The target is recombination protein NinB from Comamonadaceae.

Target sequence: MSEYALHTVFISPEQAKAAIAQQIAPYCRAQWQNGHARLAVTIEPEEDAKTVQQGKFYWGVILVQISEQARIEGQRYTVDAWHELFKRQLLPRVSKRVYVAGKPRPVITTTIGTTKGLSVKKMSAFIEKVIAFGANDLGVQFSETRWENHR

Starting binder sequence: MTIEEAIEEMKREAEEYAKEKGGPESYPPLAEAEKRLKEVEDNDPEMIEAIKKDFKEDLEVIKEAFKKKQ

Co-folded model of the target and the binder:
């Protein structure tokens, strides 16, 4: 029971009222009867919850399984090393033209893309590419491939 | 330098990177660099140079990151 926290989505005031009465209250009663003294509740915009869920899945499942399973000349590498590779391989560069005094043309500065700030859709596409690379190029067997299934 | 020459130069640099042990020798970040180069207009030499510089920096950062082993 505690390993499978209650998760539900409120889509309207009317549905939320029904969900509180029909799903949340019975869940709380069962947890208190089962000896839990205090229950934590989180309510947030669904998009933000999905972003957190994707990050937990990417870092906690995908990168971990790559770091544990992938071998390059017999050697394994850290989660951080693989993340550095995937950022530079799979995310677009962000470039900015800067005009410098005394130069006739702009100087181009570039920053690497980050997974922070990606929309749910773009992060999902990124994770799919990492999984495909891990499976096809690194021979990784992933225990789960859908971030939606990871809590 | 043309876009095609820049791509060939980056491939050679990736091959040199691959000769060094302890990194992902088969997976240099060429795909993103090639995509950016294909979008360069009129063989703009400053843009080509910036993309080549970014690629070289990526190789060095990846090489450094892959020095820390499990």
């Amino acid at each position: 029971m505690s390993e499978y926290a209650l998760h539900t989505v409120f889509i309207s005031p009317e549905q939320a009222k029904a969900a509180i009465a029909q799903q949340i209250a019975p869940y709380c009663r069962a947890q208190w009867q089962n000896g839990h003294a205090r229950l934590a509740v989180t309510i947030e915009p669904e998009e933000d919850a999905k972003t957190v869920q994707q990050g937990k899945f990417y870092w906690g499942v995908i990168l971990v399984q790559i770091s544990e399973q992938a071998r390059i000349e017999g050697q394994r590498y850290t989660v951080d090393a693989w993340h550095e590779l995937f950022k530079r391989q799979l995310l677009p560069r962000v470039s900015k033209r800067v005009y410098v005094a005394g130069k006739p043309r702009p100087v181009i500065t570039t920053t690497i893309g980050t997974t922070k700030g990606l929309s749910v859709k773009k992060m999902s596409a990124f994770i799919e590419k990492v999984i495909a690379f891990g499976a096809n190029d690194l021979g990784v067997q992933f225990s789960e491939t859908r971030w939606e299934n990871h809590r | 330098m043309t876009i095609e020459e820049a791509i060939e130069e980056m491939k050679r640099e990736a091959e040199e990177y691959a000769k060094e042990k302890g990194g992902p020798e088969s997976y240099p970040p060429l795909a993103e660099a090639e995509k950016r180069l294909k979008e360069v207009e009129d063989n703009d030499p400053e843009m080509i140079e910036a993309i080549k510089k970014d690629f070289k920096e990526d190789l060095e950062v990846i090489k450094e990151a892959f020095k820390k082993k499990q």

All structures and effects on binding reported here come from computation, not experiment.

In the first variant, E32I keeps the binder's predicted affinity about the same. Glu32, in the binder's second helix, packs on target Pro92 and hydrogen-bonds to the backbone of Arg93. Isoleucine cannot make that bond but packs against target Gln89 and Arg93, which may compensate. The starting design remains the running best.

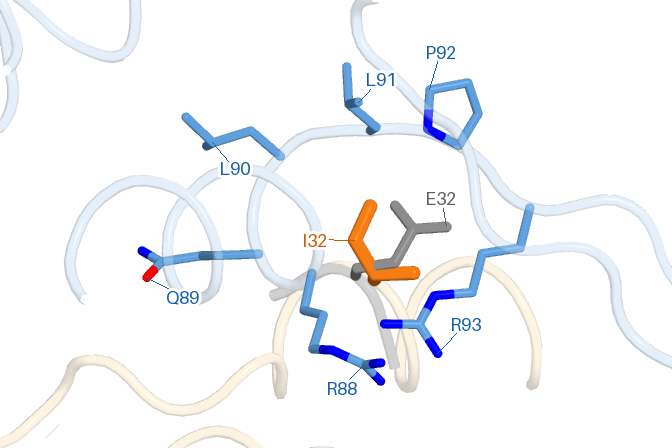
E32I near target Gln89, Pro92 and Arg93, with the old side chain in gray, the new one in orange and target residues in blue. Throughout, dashed lines are the polar contacts of just the one model drawn; some don't hold up in repeat predictions, and the text doesn't count them.

Here F66W sharply lowers predicted binding. Phe66, in the binder's third helix, sits against target Tyr77, Ala81, Trp82 and Leu85. The tryptophan variant has no reliable bound structure, so its contacts are unknown, but the larger ring may not fit this hydrophobic patch. Phe66 stays.

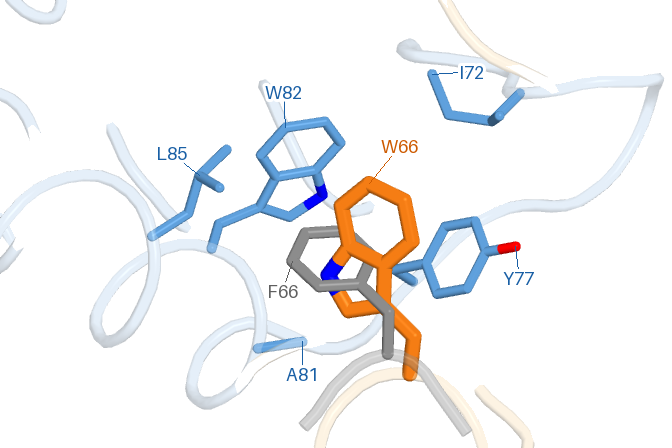
F66W beside target Tyr77, Ala81, Trp82 and Leu85.

The model suggests that E46F leaves affinity about where it was. Glu46, in the third helix, forms a salt bridge with target Arg105. Phenylalanine gives up the charge but packs on target Arg105, Pro106 and Ile108, apparently an even exchange. The substitution is not kept.

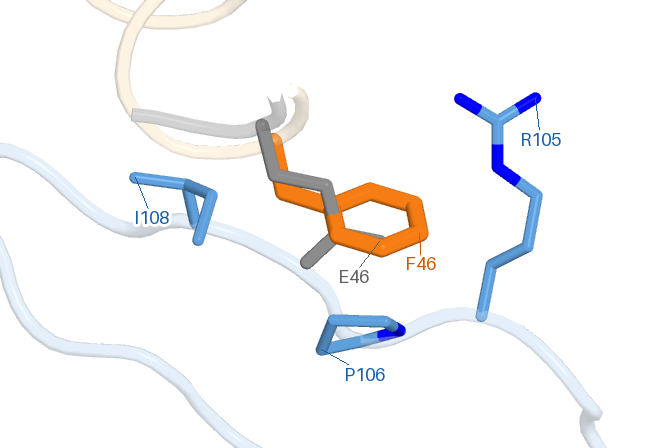
E46F with target Arg105, Pro106 and Ile108.

G22D/E32Y/F66Y causes a large drop in predicted affinity. It alters a loop glycine whose backbone hydrogen-bonds to target Tyr77, the glutamate beside target Pro92 and the phenylalanine on the hydrophobic patch. The complex cannot be modelled with confidence, and this variant alone cannot assign the loss to any one substitution. None is kept.

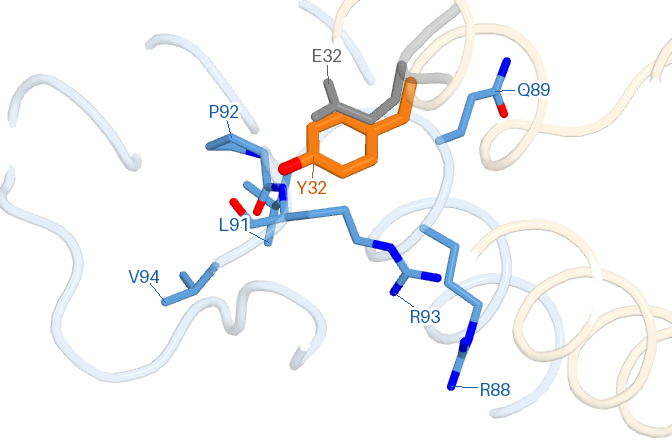
E32Y, overlaid on the earlier design's pose, near target Leu91, Pro92 and Arg93.

Here P28S raises predicted binding. Pro28, in the loop after the binder's first helix, has no consistent target contact, and serine only grazes target Leu85 and Gln89. Its neighbors gain more: binder Ser26 hydrogen-bonds to target Gln89 and Asp137, and binder Tyr27 reaches target Ile72. Binder Glu25 also no longer lies near the like-charged target Glu73. Removing the rigid proline probably lets the loop settle more favorably. This variant becomes the running best.

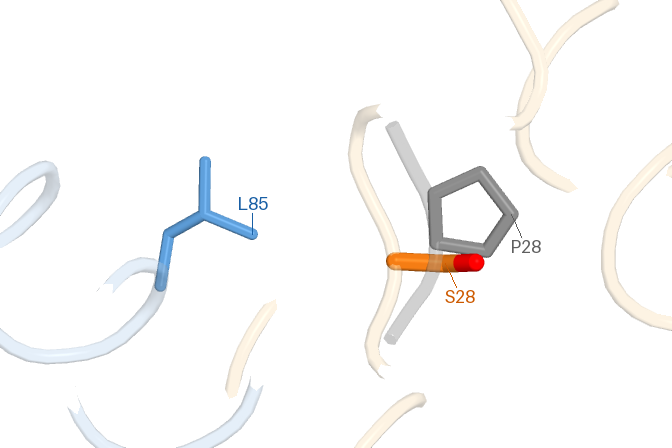
P28S near target Leu85.

The model suggests that G23I/Y27L/E32Q leaves affinity higher than before. In the loop, Ile23 lightly touches target Ile72 and Tyr77. Leu27 keeps the tyrosine's contacts with target Ile72 and Phe133 and trades Leu138 for Trp82 and Leu85, all hydrophobic partners suited to leucine. Gln32 hydrogen-bonds to target Arg93 and the backbone of Leu91, while binder Ser26 loses its bond to target Asp137. The individual contributions cannot be separated, and all three substitutions enter the running best.

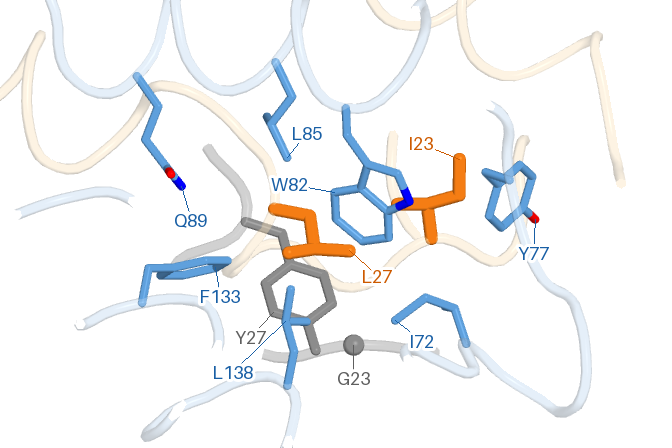
Y27L and G23I among target Ile72, Tyr77, Trp82, Leu85 and Phe133.

D54E greatly lowers this binder's predicted affinity. Asp54, in the third helix, packs on and hydrogen-bonds to Thr110 in a target strand. Glutamate carries the same charge on a longer side chain, so reach may matter here, although without a dependable bound structure the cause is uncertain. Asp54 stays.

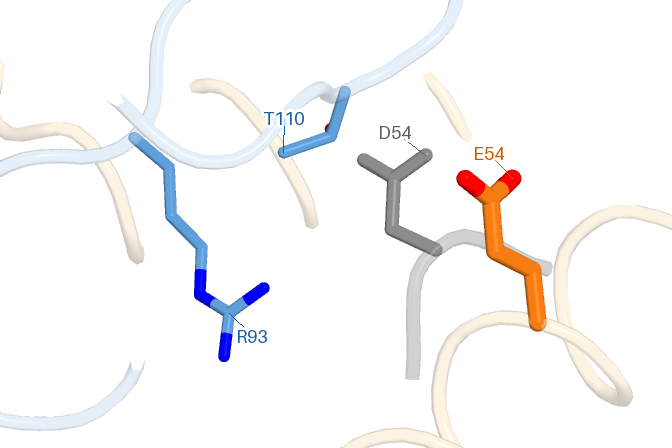
D54E with target Arg93 and Thr110.

Here F66L lowers predicted binding. Leucine still packs on target Tyr77 but loses Ala81, Trp82 and Leu85, and new contacts from binder Gln70 to target Tyr77 and Thr78 do not make up the difference. Hydrophobicity alone seems insufficient without the shape of the phenyl ring. The running best is unchanged.

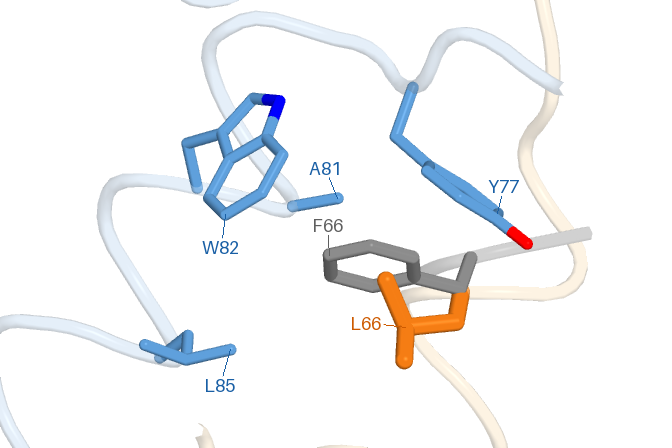
F66L beside target Tyr77, Ala81, Trp82 and Leu85.

The model suggests that R36S leaves affinity far lower than before. Arg36, in the second helix, lies close to the like-charged target Arg93, but it also packs against that residue and hydrogen-bonds to target Ser95. The serine variant has no trustworthy placement on the target. The long side chain's contacts probably outweigh any repulsion, and Arg36 is retained.

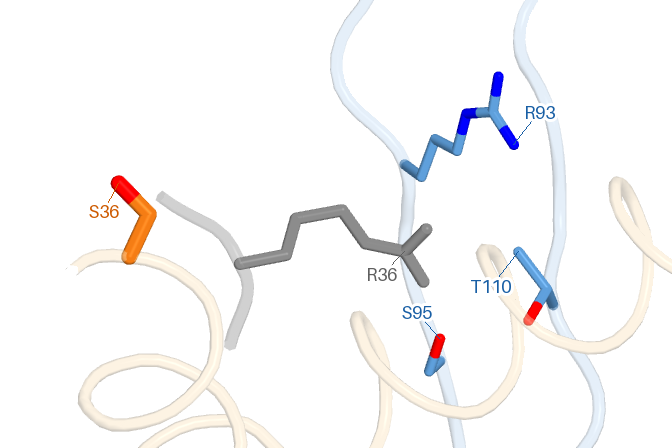
R36S, overlaid on the earlier design's pose, near target Arg93, Ser95 and Thr110.

Q32Y leaves the binder's predicted affinity essentially unchanged. Tyrosine replaces the glutamine's hydrogen bonds with packing on target Pro92 and Arg93 and a bond to the Arg93 backbone. As with isoleucine, this stretch of target loop appears to accept different ways of making contact. Gln32 stays.

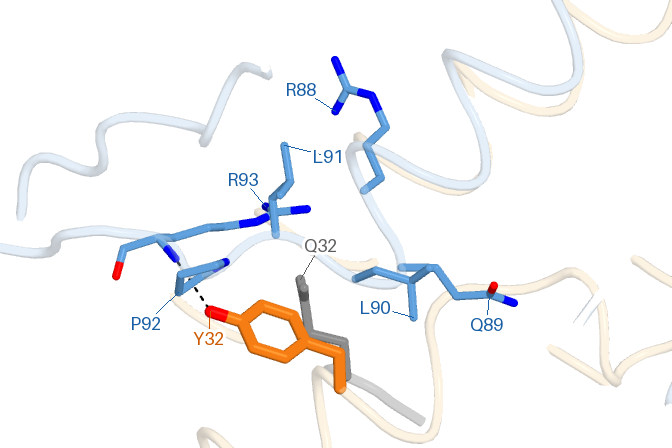
Q32Y with target Leu91, Pro92 and Arg93.

Here E46Q sharply lowers predicted binding. Binder Glu46 pairs with target Arg105 and packs on Ile108, whereas the glutamine variant gives no reliable complex. Because uncharged phenylalanine was tolerated in the starting design, charge loss is not a complete explanation. Glutamine may give up the salt bridge without offering comparable packing in return. Glu46 stays.

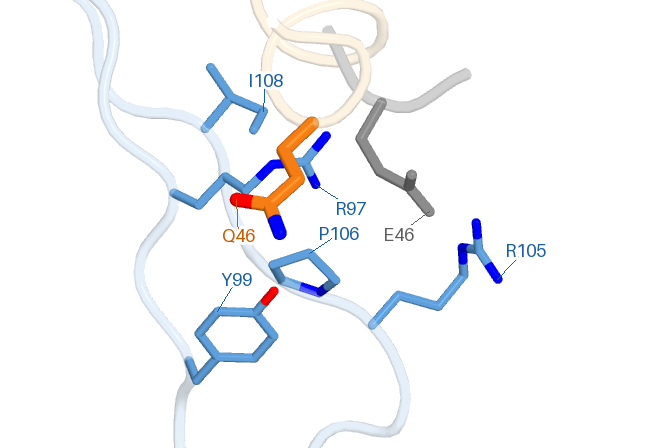
E46Q, overlaid on the earlier design's pose, near target Arg97, Arg105 and Ile108.

The model suggests that K21L raises affinity for the target. Lys21, in the binder's first helix, makes no persistent contact, and leucine only brushes target Tyr77. Binder Leu27 additionally packs on target Leu138. These small changes do not clearly explain the gain, which may come indirectly from the positioning of the adjoining loop. K21L joins the running best.

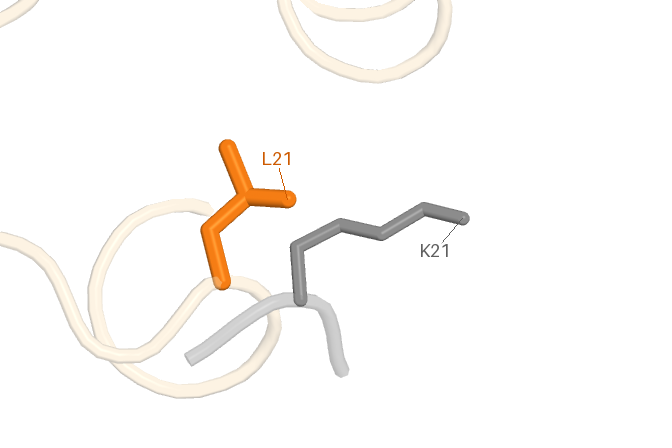
K21L, with no target residue close enough to be drawn.

I23E lowers this binder's predicted affinity. Both side chains pack on target Ile72, and binder Asp54 even gains a salt bridge with target Arg93, so the contacts alone do not account for the loss. A carboxylate is plausibly a poor partner for Ile72, particularly with the acidic Glu73 next to it. Ile23 stays.

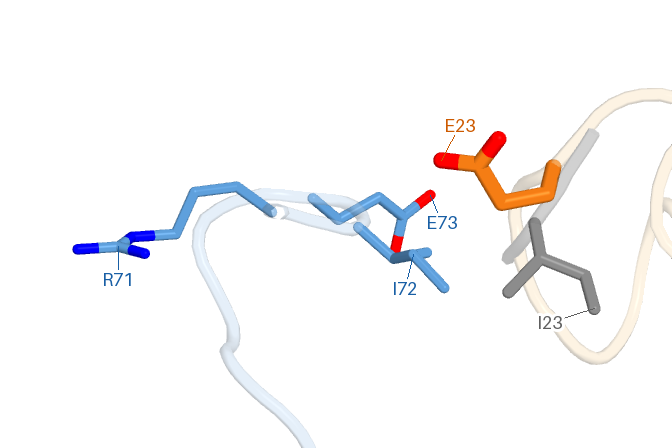
I23E beside target Arg71, Ile72 and Glu73.

Here L27K weakens predicted binding. Leu27 packs among target Trp82, Leu85, Phe133 and Leu138. Lysine keeps only Phe133 from this group, instead touching target Gln89 and forming a salt bridge with Asp137. The backbone of binder Ser26 also loses its hydrogen bond to target Gln89. The new salt bridge, even with another from binder Asp54 to target Arg93, apparently cannot replace the lost packing. Leu27 stays.

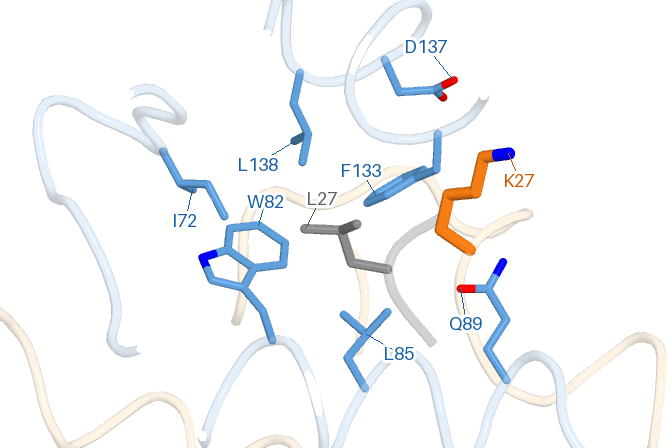
L27K among target Trp82, Leu85, Gln89, Phe133, Asp137 and Leu138.

The model suggests that Q32Y/D54E/F66Y leaves affinity far below that of the running best. Tyr32 again packs on target Pro92 and Arg93. Glu54 keeps the hydrogen bond to target Thr110 and adds a salt bridge with Arg93, while Tyr66 retains target Tyr77 and Ala81 but loses Trp82 and Leu85. Earlier, Q32Y alone was neutral and D54E alone was strongly unfavorable, so positions 54 and 66 are the likelier sources of the loss. The combination is dropped.

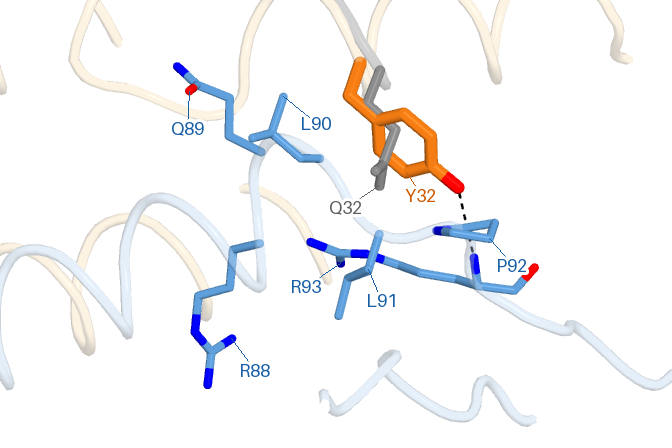
Q32Y next to target Leu91, Pro92 and Arg93.

On its own, F66Y greatly lowers predicted affinity. The tyrosine again touches target Tyr77 and Ala81 without packing on Trp82 or Leu85. Its added hydroxyl probably prevents the ring from seating in a close, nonpolar space. This substitution is enough to cause a large loss and may have contributed in both combinations that contained it. Phe66 stays.

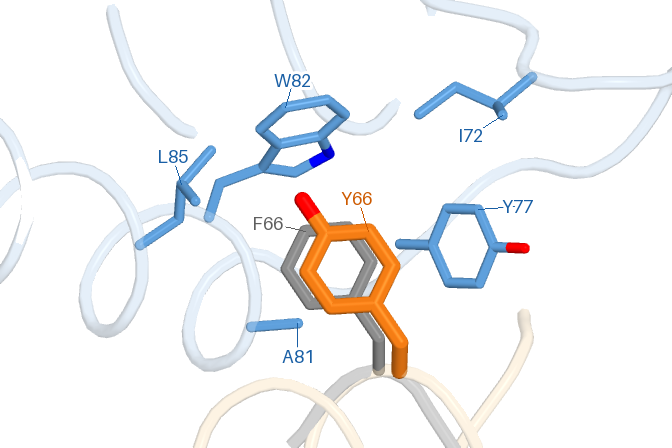
F66Y beside target Tyr77, Ala81, Trp82 and Leu85.

Here M47L/A65I/F66I, all in the third helix, sharply lowers predicted binding. Leu47 keeps the methionine's contacts with target Ser95 and Ile108 and adds Lys96, and Ile65 packs on target Ala81 and Glu84 as alanine did. Ile66, like leucine before it, retains only target Tyr77. Elsewhere, binder Glu46 gains a salt bridge with target Arg97, while binder Leu27, Gln32 and Val61 lose contacts. Position 66 is the likeliest cause given its history, but it is not isolated here. None of these substitutions is kept.

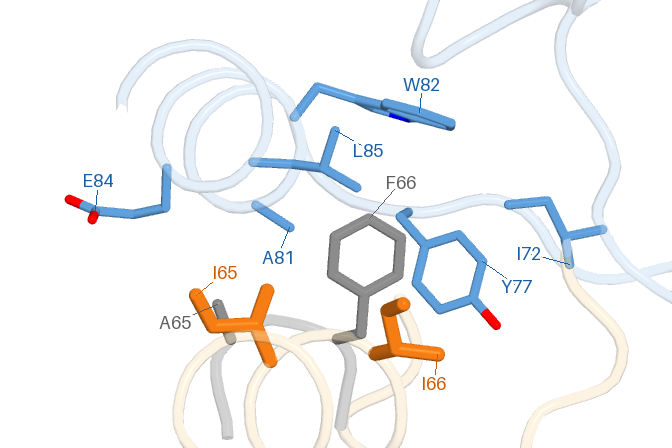
F66I and A65I near target Tyr77, Ala81, Trp82, Glu84 and Leu85.

The best design overall carries K21L/G23I/Y27L/P28S/E32Q. Its predicted binding is far better than that of the starting design, and its interface is modelled with confidence.

Final binder sequence: MTIEEAIEEMKREAEEYAKELGIPESLSPLAQAEKRLKEVEDNDPEMIEAIKKDFKEDLEVIKEAFKKKQ

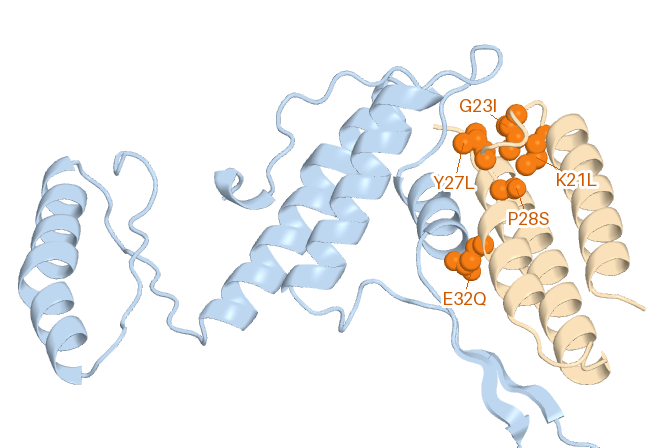
The whole final complex, with the target in pale blue, the binder in pale orange and the side chains that differ from the start as orange spheres.

The predictions favor a binder that covers the hydrophobic surface around target Trp82 and Leu85 with closely fitting nonpolar side chains. Binder position 66 needs phenylalanine, since every larger, hydroxylated or aliphatic replacement tried is predicted to bind less well. Leu27 extends the coverage to target Phe133 and Leu138, and Ile23 to Ile72; the charged replacements tried at these positions are disfavored. Serine rather than proline at binder position 28, and leucine rather than lysine at 21, appear to help mainly through their neighbors.

Along the target's arginine-rich loops and strands, the predictions favor the long Arg36 reaching target Ser95, the short acidic Asp54 at target Thr110, and glutamate or phenylalanine at binder position 46 against target Arg105. Binder Asp58 forms salt bridges with target Arg88 and Arg93, and Val61 and Ile62 pack on the target helix, but these were not varied. Binder position 32 is comparatively permissive. The changes to avoid are shortening Arg36, trading hydrophobic packing for a salt bridge at position 27, and assuming that near matches such as D54E, E46Q and F66Y are harmless.